Engineer: The target is a bacterial DUF6998 domain-containing protein: MSQQRIEMALNLIFQGIGILQAEFSNRNFTIDGRLVGDIGEIIAATEFDITLDEISRPGYDAKTRDGRDVQIKATFQNSLTFRSVPTLYLGMKLARDGTHEIVFNGPGQLIYDRYAHRRGIGTSLLSFPITVLRELSAAVPEDQRVPTRV

The starting minibinder is: DILEDLRDWMRDPEFRAKARAYQRAMRGNPDSPAGRRAIRDFKNFLPGDVDADFREAFLRLLA

Predicted complex (target, then binder):
């Protein structure tokens, strides 16, 4: 189904946004954040061995097979966010051509520890740069990652 | 800490390009139409969750 159809759908969405933006250049036309989040959750569920929650709840979107809670975040931009520190965090960068990159897979605590000096960390919704998230993710031991779907 | 945070953000090419345009505008002619656009564009590009203290510190450090 799945990944190829998501790519087609994103291409159509951005083509439509492009038409509106060209015609009405004094406005910003952006994809809705709820849609971005839903797309990210679908992608994560196809690639990782997780079960999505029926209704999105604050702090967590899915569970691993062994019951660990996972927060999933997706963006078209250059930062990812969280409010409460997630046990496991799957962060992805989406591209306008429908492709994606997993930029972070591991314990949210690693991000918290890097940015513990930020006012509101763990309690406010804060943004973190994807470049640092990639670096932190590369150091995560395999047994601390969300497992891929076999 | 704030300088290290700014360095983290500057590793992103898009952030860096807008930050450099802001620097050029502030050090050149910030009141020109091009300067005003560069300043507004960078201020709008800064992450919305960066609190006012970090936002002002980034703007000072780059100016």
């Amino acid at each position: 189904m799945s990944q190829q159809r998501i790519e087609m759908a994103l291409n159509l969405i951005f083509q439509g946004i492009g038409i509106l933006q060209a015609e009405f250049s004094n406005r910003n036309f952006t994809i809705d954040g709820r849609l971005v989040g839903d797309i990210g959750e679908i992608i994560a569920a196809t690639e990782f061995d997780i079960t999505l929650d029926e209704i999105s709840r604050p702090g967590y979107d899915a569970k691993t097979r062994d019951g660990r809670d996972v927060q999933i975040k997706a963006t078209f931009q250059n930062s990812l966010t969280f409010r409460s520190v997630p046990t496991l965090y799957l962060g992805m960068k989406l591209a306008r051509d429908g492709t994606h990159e997993i930029v972070f897979n591991g314990p949210g605590q690693l991000i918290y520890d890097r940015y513990a000096h930020r006012r509101g960390i763990g309690t406010s919704l804060l943004s973190f740069p994807i470049t640092v998230l990639r670096e932190l993710s590369a150091a995560v031991p395999e047994d601390q990652r969300v497992p891929t779907r076999v | 800490d704030i300088l290290e945070d700014l360095r983290d953000w500057m590793r992103d090419p898009e952030f860096r390009a807008k930050a450099r345009a802001y620097q050029r505008a502030m050090r050149g002619n910030p009141d020109s139409p091009a300067g005003r656009r560069a300043i507004r564009d960078f201020k709008n590009f800064l992450p919305g969750d960066v609190d006012a203290d970090f936002r002002e510190a980034f703007l000072r450090l780059l100016a």

Analyst: The structures and binding effects here are all model predictions, so experiments might show something different.

Engineer: The first step changes the binder from G to Q at position 48 and D to N at position 49. What happens?

Analyst: Both sit in helix 3, where G48 has no steady contact and D49 hydrogen-bonds to target S127. The pair comes out ahead in the prediction and becomes the parent. Q48 hydrogen-bonds to target Q77, and N49 to the backbone of target N78 and S79, while binder D51 gains bonds to target R118 and S127. This wider polar network probably helps, though neither mutation can be credited alone.

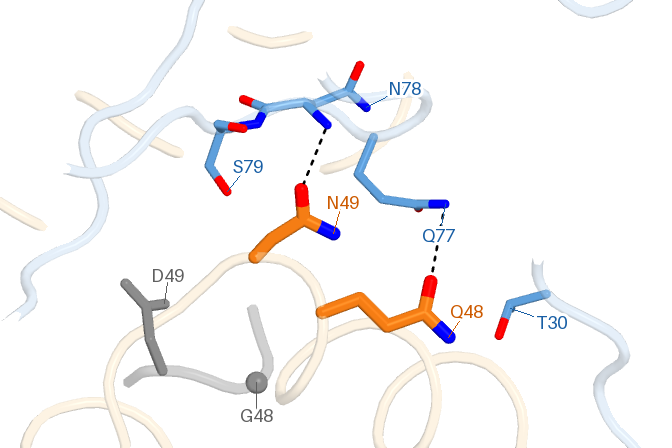
D to N at position 49 and G to Q at position 48, with old side chains gray, new ones orange, and target T30, Q77, N78 and S79 blue. In every panel, a dashed line is a polar contact in that particular model; some don't hold up in repeat predictions, and the text doesn't count them.

Engineer: What about D to L at position 53?

Analyst: D53, in helix 4, has no lasting contact in this parent, yet the mutation is predicted to be very damaging. The model cannot place the variant reliably, and the parent's contacts do not explain why.

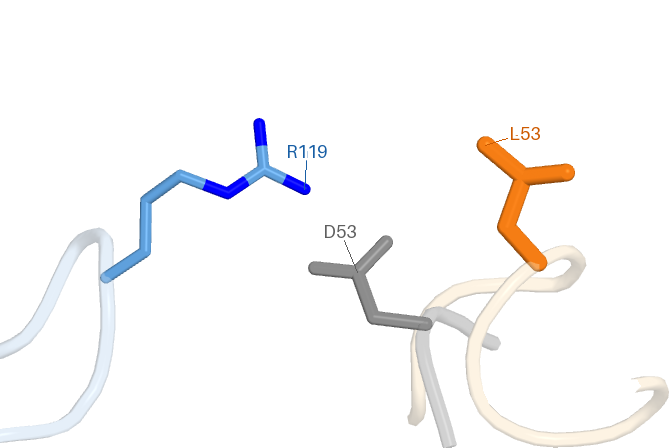
D to L at position 53, near target R119.

Engineer: Next come D to I at position 1, D to P at position 5 and N to I at position 49.

Analyst: D1 grazes target H117, D5 hydrogen-bonds to it, and N49 holds the target backbone at N78 and S79. This variant is far less likely to bind, by the model. No dependable pose emerges. Proline may disrupt helix 1, and isoleucine cannot make the amide's hydrogen bonds.

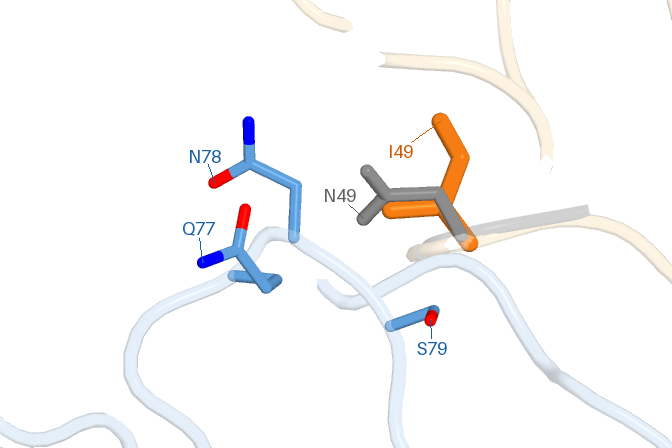
N to I at position 49, beside target Q77, N78 and S79.

Engineer: And W to Y at position 9, Q to Y at position 48 and F to L at position 54?

Analyst: W9, in helix 1, lies against target S79, S127, F128 and P129. Q48 bonds to target Q77, and F54 rests on target R118. Predicted affinity is higher, making this the new parent. Y9 bonds to the backbone of target S127, Y48 spans target T30 and Q77, and L54 stays on target R118, which gains a salt bridge to binder D53. Broader packing at 48 may help, but this step isolates no mutation.

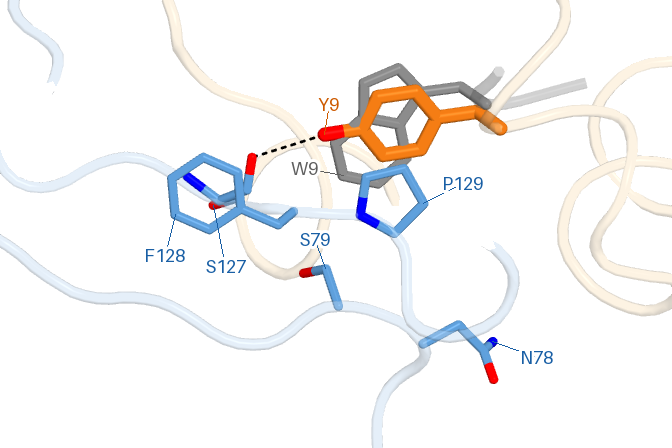
W to Y at position 9, with target S79, S127 and P129.

Engineer: How do Y to F at position 9 and D to Y at position 51 fare?

Analyst: Y9 bonds to target S127 and touches P129. D51, in a loop, pairs with target R118, contacts L126 and hydrogen-bonds to S127. The variant falls far behind in the prediction. F9 keeps only target P129, while Y51 meets target L125 and S127 without the salt bridge. Losing the carboxylate is a plausible cause, although position 9 also loses a hydrogen bond.

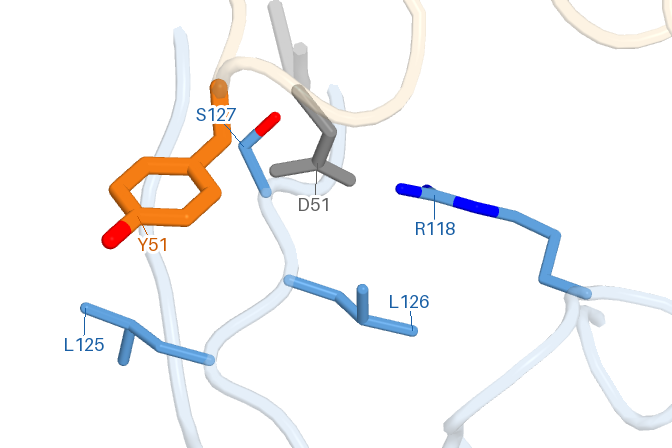
D to Y at position 51, with target R118, L125 and S127.

Engineer: What of Y to L at position 9 with E to D at position 14?

Analyst: Y9 sits at target S127 and P129, while E14, in helix 2, only brushes target N78 and K93. Predicted affinity is much lower, and the binder's placement is uncertain. Removing the ring or shortening the acid could each contribute.

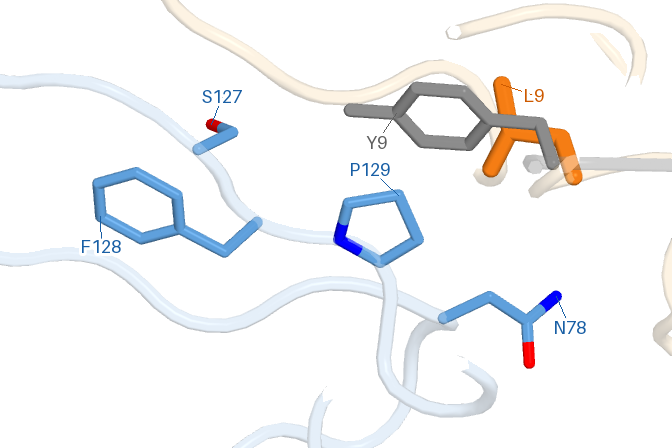
Y to L at position 9, near target N78, S127 and P129.

Engineer: Suppose Y to L at position 9 comes with V to I at position 50.

Analyst: Y9 has those same partners, and loop residue V50 has no regular one. This pair comes out behind in the prediction. L9 touches target N78 and P129, I50 stays unengaged, and the binder shifts. Its E4 gains bonds to target R114 and H117, but its D5 and D8 lose hydrogen bonds. Leucine may seat helix 1 differently from a ring.

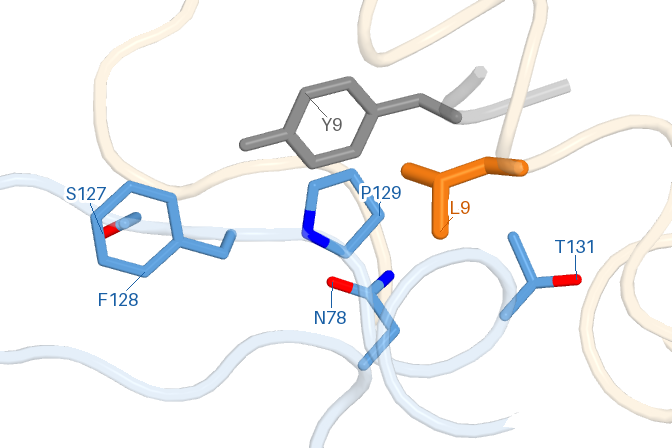
Y to L at position 9, with target N78, P129 and T131.

Engineer: The next step has Y to K at position 9, D to Y at position 12 and E to R at position 14.

Analyst: Y9 contacts target S127 and P129, loop residue D12 leans on target N78, and E14 skims it. The combination is predicted to be severely damaging, with no credible bound arrangement. Removing two acids and adding two bases may suit this arginine-bearing site poorly, as may losing the ring at 9.

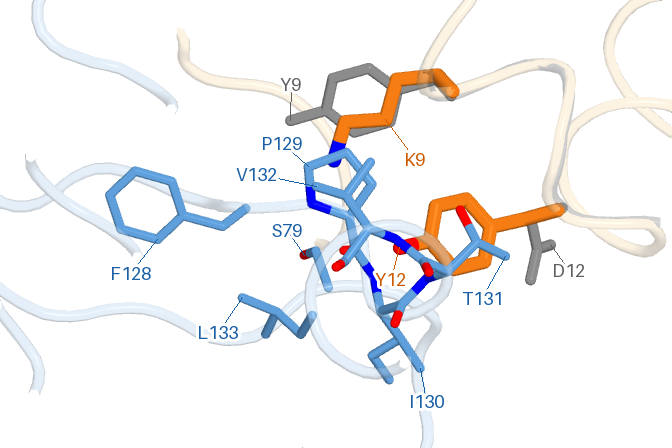
D to Y at position 12 and Y to K at position 9, with target S79, P129 and T131.

Engineer: What does D to M at position 8 do alone?

Analyst: D8, in helix 1, forms a salt bridge with target R114, hydrogen-bonds to Y115 and contacts T131 and V132. Predicted affinity drops sharply. M8 lies against target R114 and V132 but makes no polar bonds, suggesting that packing cannot replace the carboxylate.

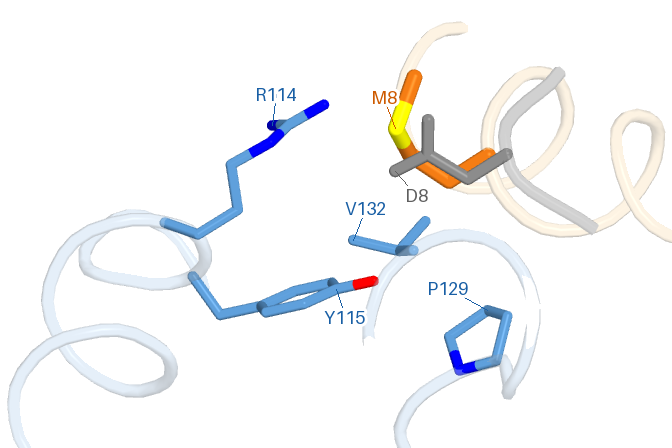
D to M at position 8, with target R114, Y115 and V132.

Engineer: And Y to I at position 9?

Analyst: The tyrosine bonds to the backbone of target S127 and rests on P129. With isoleucine, the design is much less likely to bind, by the model, which finds no convincing pose. A beta-branched side chain probably substitutes poorly for a flat ring against proline.

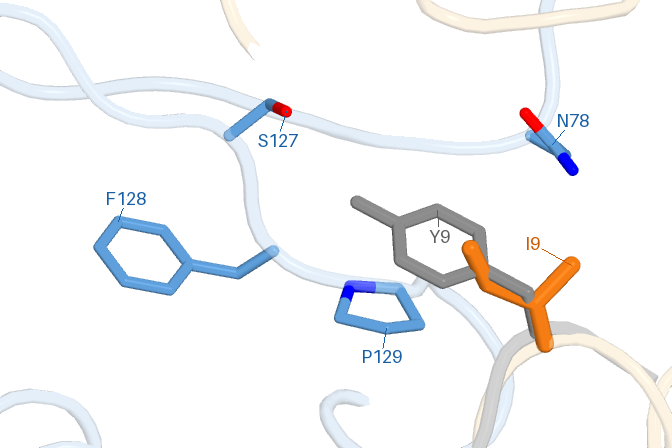
Y to I at position 9, beside target S127, F128 and P129.

Engineer: How about E to T at position 14 with D to Y at position 51?

Analyst: E14 is peripheral, near target N78 and K93, whereas D51 engages target R118, L126 and S127. The prediction puts this far behind the parent. T14 still grazes target N78, and Y51 merely rests on target S127. The lost salt bridge and hydrogen bonds make position 51 the likelier cause.

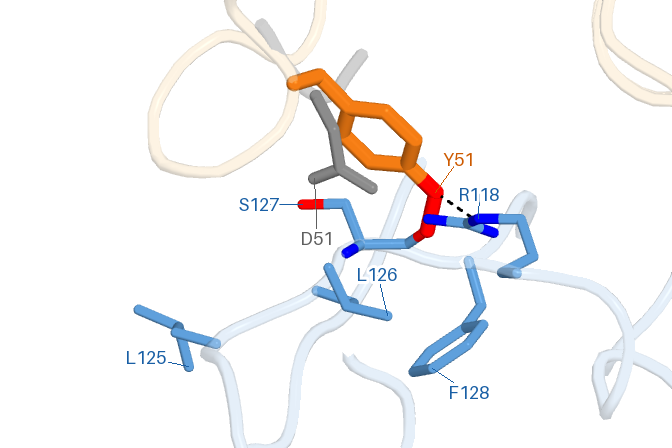
D to Y at position 51, near target R118, L126 and S127.

Engineer: What follows from D to H at position 5?

Analyst: D5 hydrogen-bonds to target H117 from helix 1. Histidine is predicted to be tolerated, with about no change, so the parent stays. H5 settles against target Y115 and R118, and that packing may offset the lost bond.

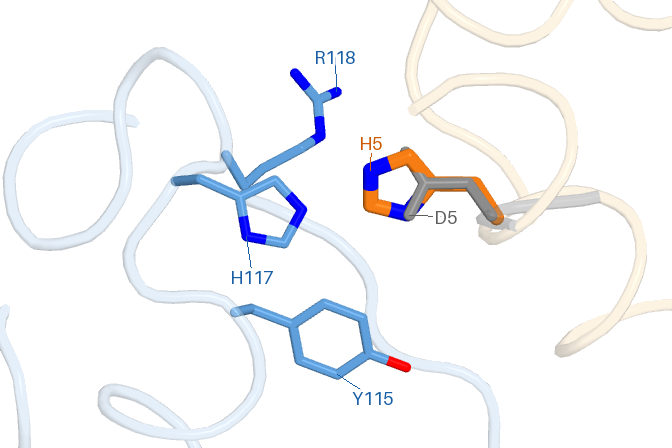
D to H at position 5, with target Y115, H117 and R118.

Engineer: Now take E to N at position 14, F to H at position 45 and Y to T at position 48.

Analyst: E14 and helix 3's F45 make only glancing contact around target N78, while Y48 covers target T30 and Q77. Modelled affinity is far lower, and no pose is trustworthy. Threonine may be too short to replace the tyrosine, though the other mutations could matter too.

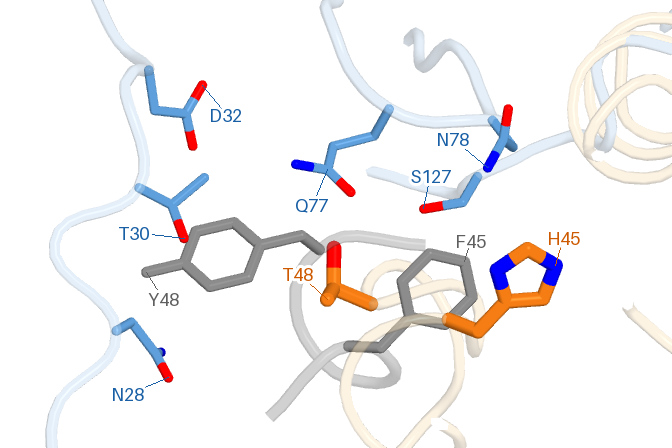
Y to T at position 48 and F to H at position 45, with target T30, Q77 and N78.

Engineer: What about D to S at position 8?

Analyst: D8 engages target R114, Y115, T131 and V132. Serine is predicted to be damaging, though less so than methionine. S8 keeps just a hydrogen bond to target R114, so a small polar group seems to do part of the acid's job.

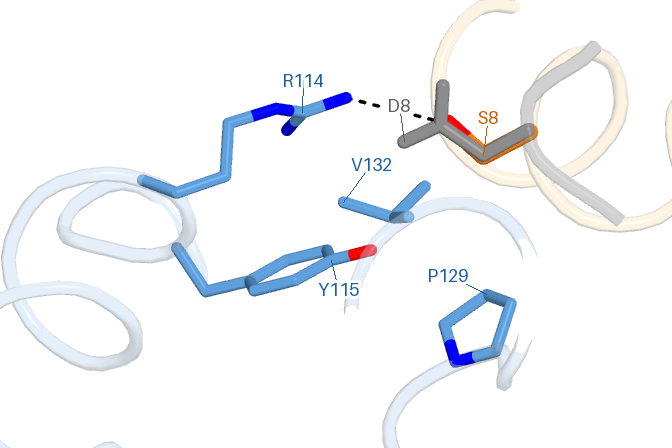
D to S at position 8, beside target R114 and Y115.

Engineer: And N to K at position 49?

Analyst: N49 bonds to target Q77 and the backbone of N78 and S79. Lysine comes out far behind in the prediction. It finds no stable partner, binder Y48 loses its packing, and binder D51 loses a bond to target S127. The long, charged chain apparently unsettles its neighbours too.

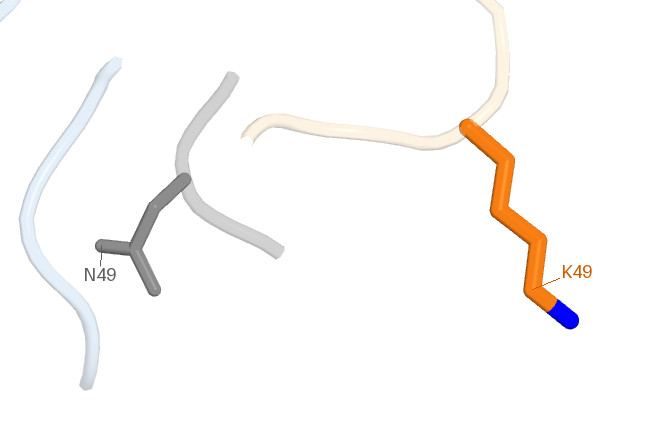
N to K at position 49, with no target residue close enough to be drawn.

Engineer: What happens with F to Y at position 45, Y to Q at position 48 and N to H at position 49?

Analyst: F45 skims target Q77 and N78, Y48 lies on target T30 and Q77, and N49 bonds along target Q77 to S79. By the model, binding is much less likely. H49 retains backbone bonds with target N78 and S79, but Y45 and Q48 hardly reach the target. Lost ring packing at 48 and fewer polar links at 49 may both count.

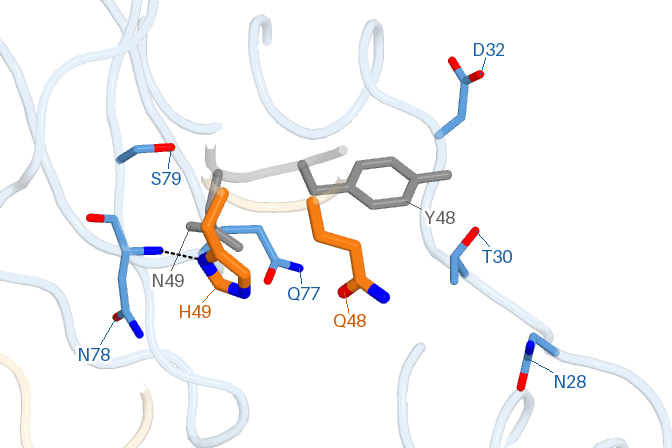
N to H at position 49 and Y to Q at position 48, with target T30, Q77, N78 and S79.

Engineer: How does Y to W at position 9 compare?

Analyst: Y9 touches target P129 and bonds to the backbone of S127. Tryptophan, the starting residue, is predicted to be advantageous and is carried forward. W9 spreads over target N78, S79 and P129, and binder F45 now meets target N78. Broad aromatic packing seems to outweigh the hydroxyl's bond, which suggests the fourth step's gain comes from position 48, 54 or both.

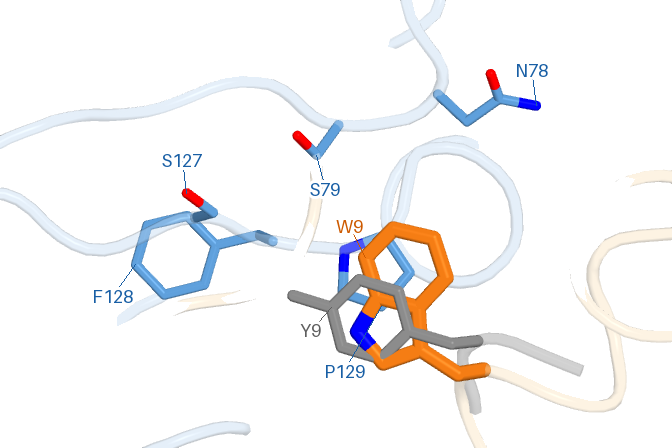
Y to W at position 9, with target N78, S79 and P129.

Engineer: What about D to L at position 51?

Analyst: D51 pairs with target R118 and hydrogen-bonds to S127. Predicted affinity is far lower, with no reliable placement. Leucine is similar in size but nonpolar, so the charge and hydrogen bonding probably matter here.

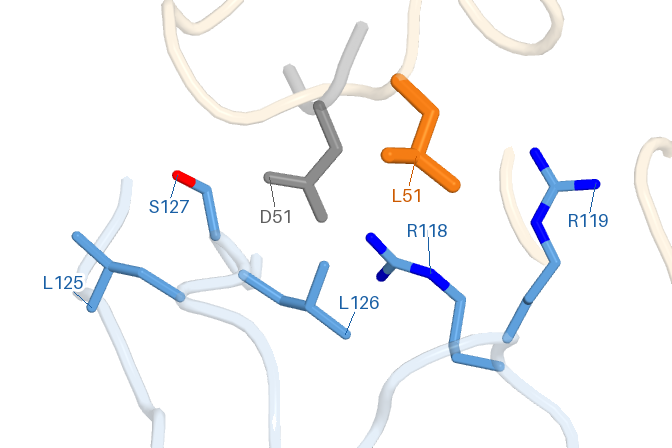
D to L at position 51, with target R118, L126 and S127.

Engineer: And D to W at position 5 with D to Y at position 51?

Analyst: D5 bonds to target H117, and D51 to target R118 and S127. The pair is predicted to be highly damaging, leaving the pose unresolved. That fits the other replacements of D51, although tryptophan's bulk may contribute.

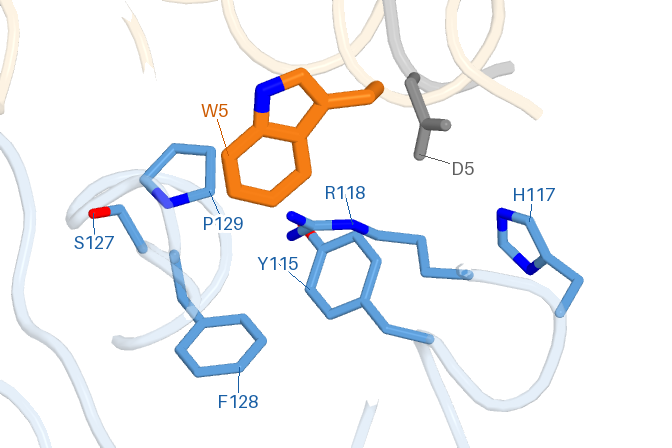
D to W at position 5, near target Y115, H117 and R118.

Engineer: Which design is best overall?

Analyst: The parent from step 17, which is far ahead of the start in the prediction and has a confidently modelled interface. It carries G to Y at position 48, D to N at position 49 and F to L at position 54.

Its sequence is: DILEDLRDWMRDPEFRAKARAYQRAMRGNPDSPAGRRAIRDFKNFLPYNVDADLREAFLRLLA

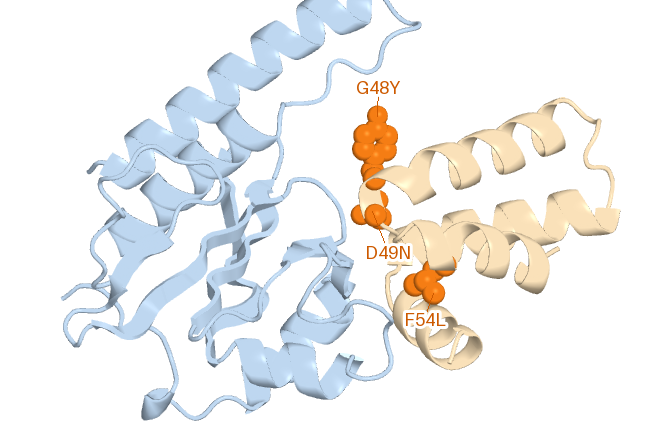
The whole final complex, with the target pale blue, the binder pale orange and side chains that differ from the start as orange spheres.

Engineer: What does this target want from a binder?

Analyst: The predictions favor aspartate at binder positions 8 and 51, the first facing target R114 and Y115, the second target R118 and S127. They favor a large aromatic at 9, preferably tryptophan, against target P129, and asparagine at 49 to bond with the backbone of target N78 and S79. Tyrosine at 48, over target T30 and Q77, and leucine at 54, on target R118, are supported only jointly. Position 5 accepts aspartate or histidine.

They argue against hydrophobic replacements for the binder's acids at 8, 51 and 53, aliphatic residues at 9, and lysine at 49.